An antibody Fv against SH3 domain-binding glutamic acid-rich-like protein 3

The target was SH3 domain-binding glutamic acid-rich-like protein 3 from Neopterygii: MALTIYYSSVSGSREVKQQQTEIFQYLDSMKMKYKALDIAVSNDIKQEMRQKTGNPTAMPPQIFNGEVYCGDYAIFFQALEDRKADEFFKASSSKSSTAFC

The starting Fv, numbered sequentially along each chain, was: VH: QVQLVQSGGEVKKPGASVKVSCKASGYILPLRSASWVRQAPGQGLEWMGWIDTLYNAQKYAQKVQGRVSMTIDTHTSTANMELRSLRSDDTAVYYCAKLRRLKSRSGYFYHIDVWGQGTTVTVSS VL: DVVMTQSPLSLPVTLGQPASISCRSSQSLVDSDGDNLLSWFQQRPGQSPRRLIYKASERASGVPDRFSGSGSGTDFTLKISRVEAEDVGVYYCMQYLQSTYTFGGGTKVEIK

In silico complex, binder last:
């Protein structure tokens, strides 16, 4: 498992900050290893996120396992509500922004 | 297991407002959707409305439209319902309930998952 | 609004015997996936409601298998195969196909 989380350290949105915190808190509480990439560090990181999601207007947070797109916050939340976190993070069947659902 | 704990009972006069709170615990995710249902003494259940803060959706029952406000503070996992311009027929036990979202081809539906213990609101002159 | 009609209003039953509660909706509760969007709740005396059944027939976690739901479209039934003393209370159906939820009037189950 090679989890990568694209986030923004300088988001002006309280909602985006909360979403990012929830993802990190979940991963930390479950002792899951991940790499966090801050899109505020460079435009190259932001463009990398958008290219990998296939959405030119994608906003953080965005969750990947290697080259496979797991989803955004809404998909993450729904997966946890449904007790399907393992399926969400494995994302074994799809590379789309709707990979889980 | 998720538990919903509501604020204590209240006695109000006609024309006043009441705010009932409902705190979720025993769940790693914050509370993001809830419904409110009331029950007048000796009566059945009456739906008042629901709110979902993830998808920014809400609906109020026509009978309370214009007098009710529902919010969720996701940092504290607390749902709040305020009912204004109280009348004697607003006397009831008020329940909060956590929603679960169901995906369908035609959209999303919400059903009630877990109920709070209830809050008695008495409106008398 | 969808009108939900329950029968009977009161249901006296002998311990160990079956009980059956009817719920009828004024319009079909079938969604685009073919699911019937109806829940059953139990309210014991002095307690808050708890969910028994969702999608007309799916038993909620922790609900004994003596409870079963059936029906489709506009006609639904909750059955208790063998009534126990703890099953005393009022039972409600609720539709959630429309965003404006509506409850049935309730059925009071009593031990006679």

Everything said here about structure and binding comes from prediction, and nothing was measured.

The first variant was VH Y55I, and the bottom line was poorer predicted binding. In CDR-H2, Y55 had rested against target A74, whereas the isoleucine variant could not be placed reliably on the target. A flat ring may cover that small alanine better than a short, branched side chain can.

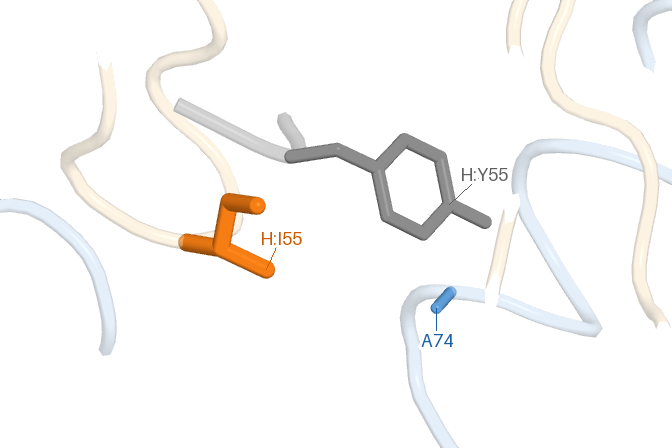
VH Y55I beside target A74, with the old side chain gray, the new one orange and the target blue. Each close-up shows one of several predicted models, with close polar atoms joined by dashes; the text goes by what most predictions agree on, which may be fewer bonds.

The binder was next altered by VH L29E+R32L, and its predicted grip loosened greatly. In CDR-H1, L29 had packed against target F77, L80 and E81. R32 had formed salt bridges with target E15 and E22, hydrogen-bonded to Y73 and lain against Y73 and F77. No dependable complex emerged. Adding an acid and removing a base probably suited this acidic surface badly, though the mutations' effects could not be separated.

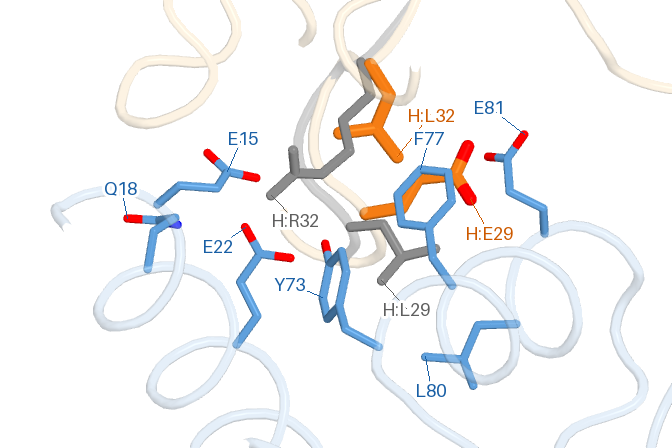
VH L29E+R32L laid onto the parent's pose, near target E15, E22, Y73, F77 and L80.

Following VH P30N, the complex showed improved predicted binding, and this variant became the parent. Proline had simply touched target E22. Asparagine touched Q18 as well and hydrogen-bonded to E22 through its backbone, plausibly using the amide hydrogen that proline lacks. Nearby, VH I28 gained target Q25, and VH L29 traded E81 for E22 and F76. In CDR-H3, R100 stopped packing against E81 and R101 lost its side-chain hydrogen bond to Q78.

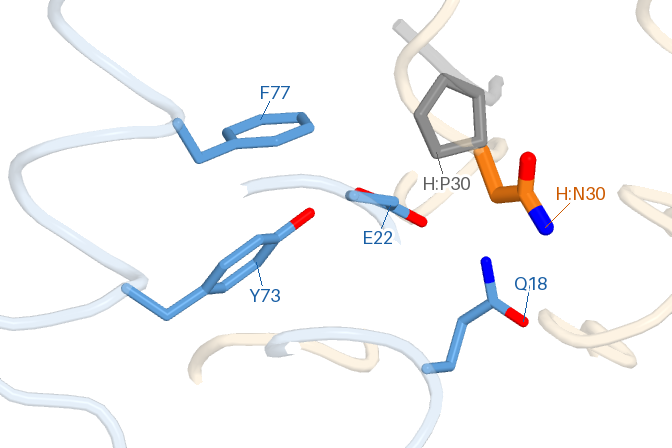
VH P30N with target Q18, E22, Y73 and F77.

The sequence containing VH L54F was predicted to bind far more loosely. L54, in CDR-H2, had nestled against target Y73, A74 and F77, and with phenylalanine the binding position became uncertain. The ring was still hydrophobic, so its size or shape was the likelier problem.

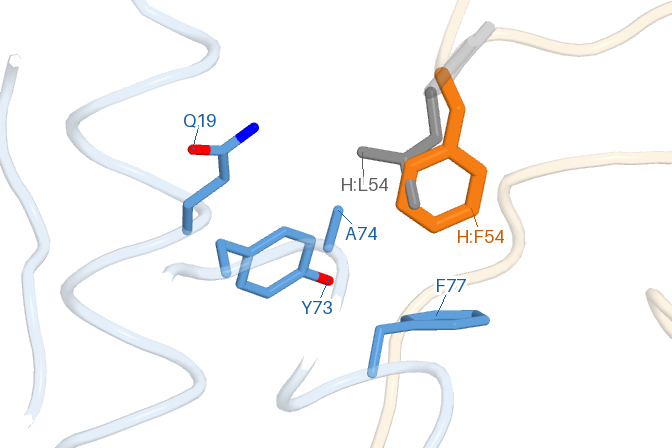
VH L54F with target Q19, Y73, A74 and F77.

Against the parent, VH R32W likely lost on binding, by a wide margin, and gave no trustworthy arrangement. Tryptophan can pack against aromatic residues such as target Y73 and F77, but it is bulky and has no charge to offer E15 and E22, as arginine had.

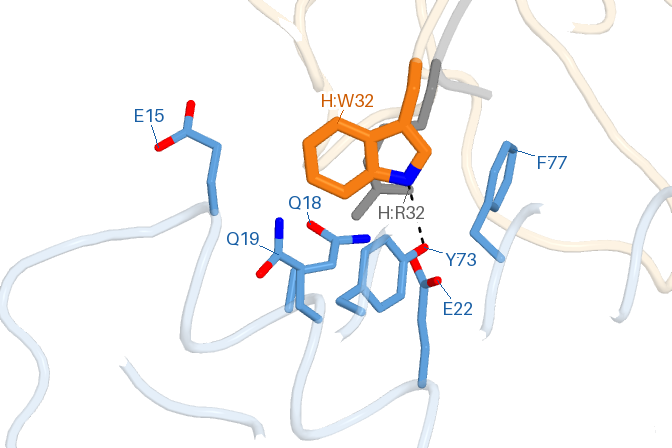
VH R32W with target E15, E22, Y73 and F77.

After VH L29V+N30Q, the predicted affinity was about the same, so the parent stayed. The shorter valine kept target E22 and F77 but no longer reached F76 or L80. Glutamine reproduced asparagine's contacts with Q18 and E22, consistent with the backbone mattering more than the exact side chain at VH position 30.

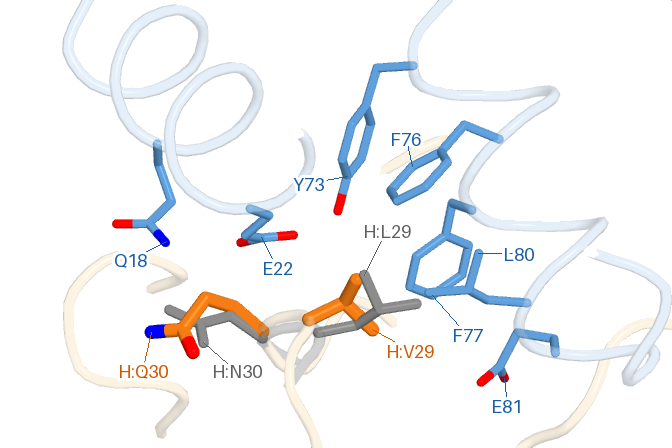
VH L29V+N30Q with target Q18, E22, F76, F77 and L80.

For VH I28L+L54Y, the bottom line was much poorer predicted binding. I28 had leaned on target Q25 and Y26, and L54 on Y73, A74 and F77, but the variant had no reliable placement. The result echoed L54F and again suggested that a ring fitted poorly there, although I28L may have contributed.

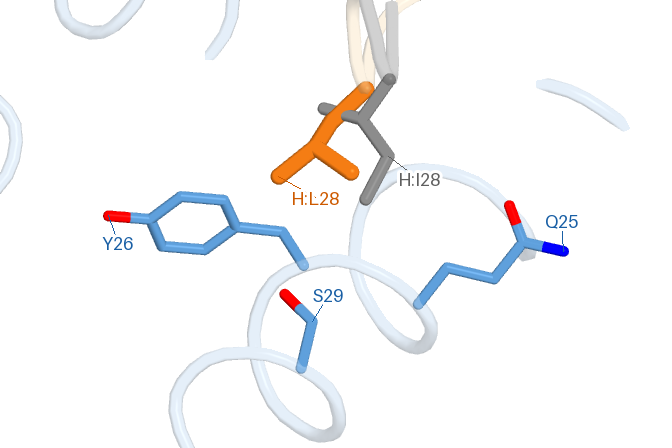
VH I28L with target Q25, Y26 and S29.

With VH R101G, the binder's modelled grip loosened sharply, and no convincing complex formed. The parent's R101 had held target Q78 only through its backbone, which glycine retains, so the contacts did not explain the loss. Glycine may have made CDR-H3 too flexible, or the arginine's charge may have helped near an acidic surface.

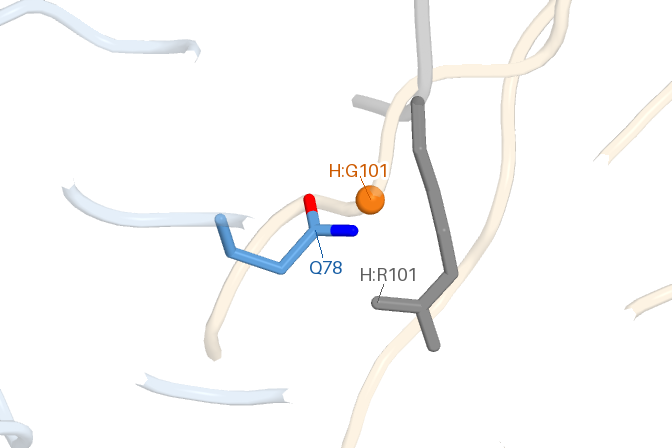
VH R101G beside target Q78.

Following VH Y27R, the complex showed better predicted binding, and the mutation joined P30N in the parent. In CDR-H1, the tyrosine had hydrogen-bonded to the backbone of target L80. Arginine instead formed a salt bridge with E81, while VH L29 lost its contact with E22. Pairing a positive side chain with that glutamate probably outweighed what was given up.

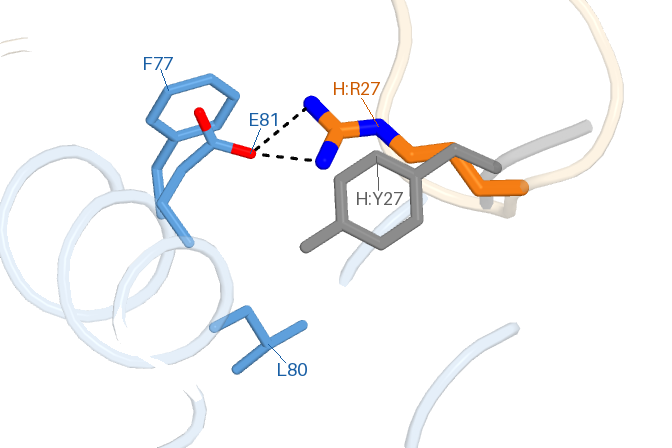
VH Y27R with target F77, L80 and E81.

The sequence carrying VH I28V+L29Q was expected to bind much more loosely, and its position on the target was unresolved. I28 had packed against target E22, Q25 and Y26, and L29 against F76, F77 and L80. Since valine had been tolerated at VH position 29, a polar amide on that hydrophobic patch was a plausible cause, but shortening I28 could also have hurt.

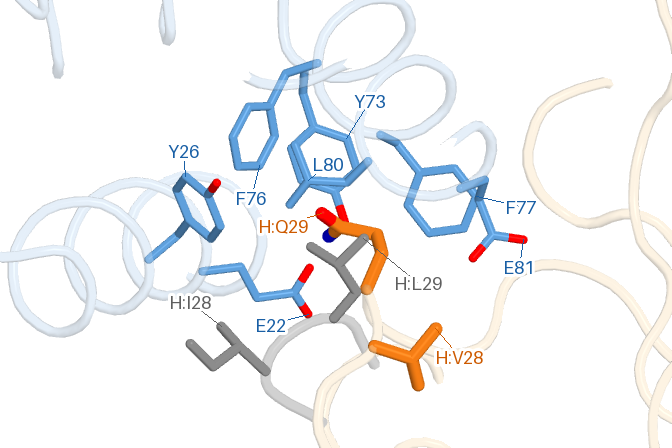
VH I28V+L29Q laid onto the parent's pose, near target E22, Y26, F76, F77 and L80.

Against the parent, VH R105S+D113E likely won on binding, and both CDR-H3 mutations were carried forward. Neither original residue had touched the target consistently, nor did S105. E113 came close to target E81, a meeting of like charges that would ordinarily be unfavorable. The contacts therefore offered no explanation, and neither mutation could be credited alone.

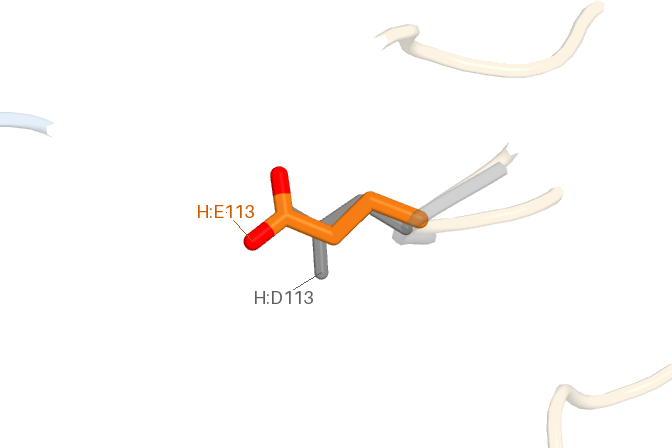
VH D113E, with no target residue close enough to be drawn.

After VH R32Y+R101Y, the computed affinity was far lower, and the Fv sat differently on the target. Y32 still packed against target Y73 and F77 but lacked arginine's salt bridges to E15 and E22 and its hydrogen bond to Y73. Y101 kept the backbone hydrogen bond to Q78 and added packing against A74 and Q78. That extra packing apparently could not make up for the lost charges.

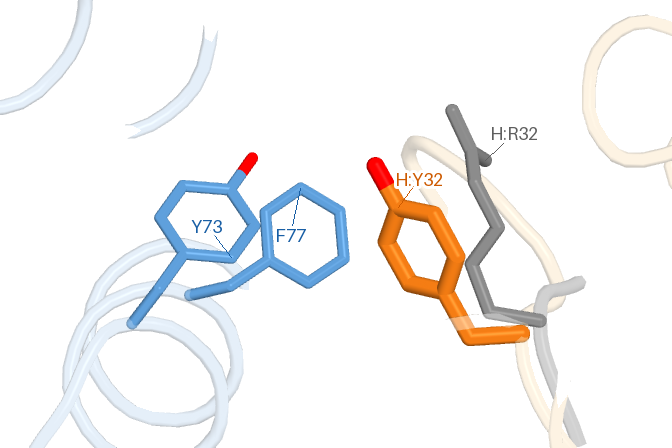
VH R32Y with target Y73 and F77, the parent laid onto the variant's pose.

The bottom line on VL D31A was essentially unaffected predicted binding, and it was not kept. Neither aspartate nor alanine at this CDR-L1 position made lasting contact with the target, which fitted an interface built by VH.

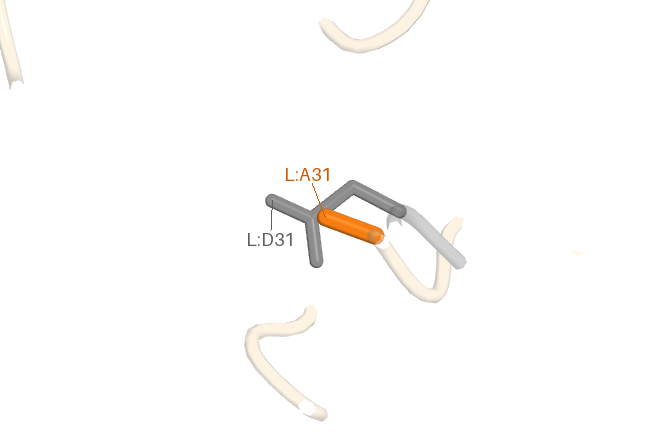
VL D31A, with no target residue close enough to be drawn.

The binder was then altered by VH Y55F, which left its predicted grip about as it was, so tyrosine remained. Phenylalanine covered target A74 just as tyrosine had. Taken with Y55I, this suggested that the ring mattered and the hydroxyl was dispensable.

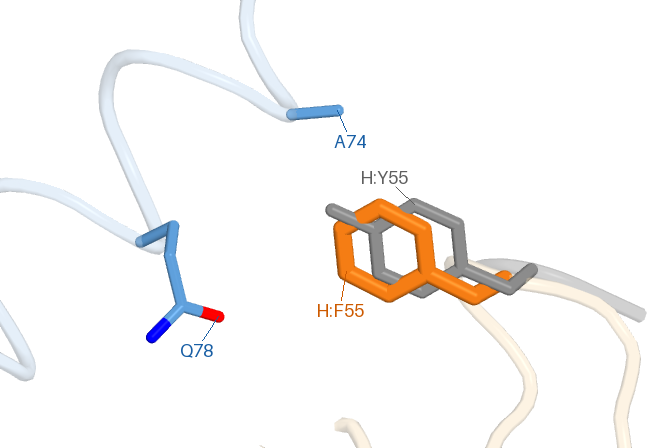
VH Y55F with target A74 and Q78.

Following VH R32H, the complex showed severely impaired predicted binding. Histidine preserved the hydrogen bond to target Y73 and the packing against Y73 and F77, but not the salt bridges to E15 and E22. Elsewhere, VH N30 and framework H75 gained hydrogen bonds to target E22 and R14, respectively, while VH I28 lost E22 and framework T74 lost its hydrogen bond to E15. With the aromatic contacts intact, the missing ingredient was most likely arginine's long reach and positive charge.

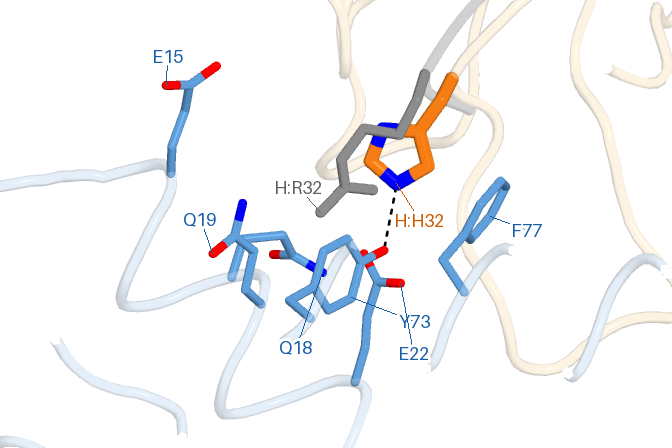
VH R32H with target E15, E22, Y73 and F77.

The best design overall carried VH Y27R+P30N+R105S+D113E and was predicted to bind far better than the starting Fv, with a confidently modelled interface: VH: QVQLVQSGGEVKKPGASVKVSCKASGRILNLRSASWVRQAPGQGLEWMGWIDTLYNAQKYAQKVQGRVSMTIDTHTSTANMELRSLRSDDTAVYYCAKLRRLKSSSGYFYHIEVWGQGTTVTVSS VL: DVVMTQSPLSLPVTLGQPASISCRSSQSLVDSDGDNLLSWFQQRPGQSPRRLIYKASERASGVPDRFSGSGSGTDFTLKISRVEAEDVGVYYCMQYLQSTYTFGGGTKVEIK

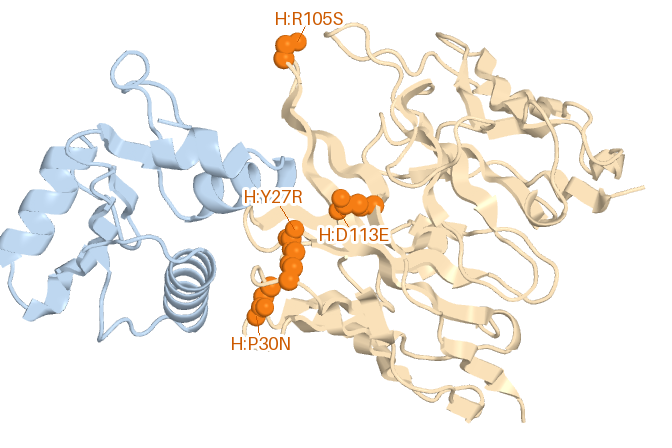
The final complex, with the target pale blue, the binder pale orange and the mutated side chains as orange spheres.

So what did this target want? The predictions favored a VH that covered the hydrophobic patch on its helices and met the surrounding acids with positive charges. That meant VH R32 for target E15 and E22, VH R27 and K98 for E81, and VH R100 for D82, with VH R101 retained beside Q78. On and around the patch, they favored aliphatic residues at VH 28, 29 and 54, an aromatic ring at VH 55, and a free backbone amide at VH 30.

They argued against replacing VH R32, returning proline to VH 30, or putting a ring at VH 54, isoleucine at VH 55 or glycine at VH 101. Less certainly, since those mutations came only in pairs, they also argued against a polar or acidic side chain at VH 29.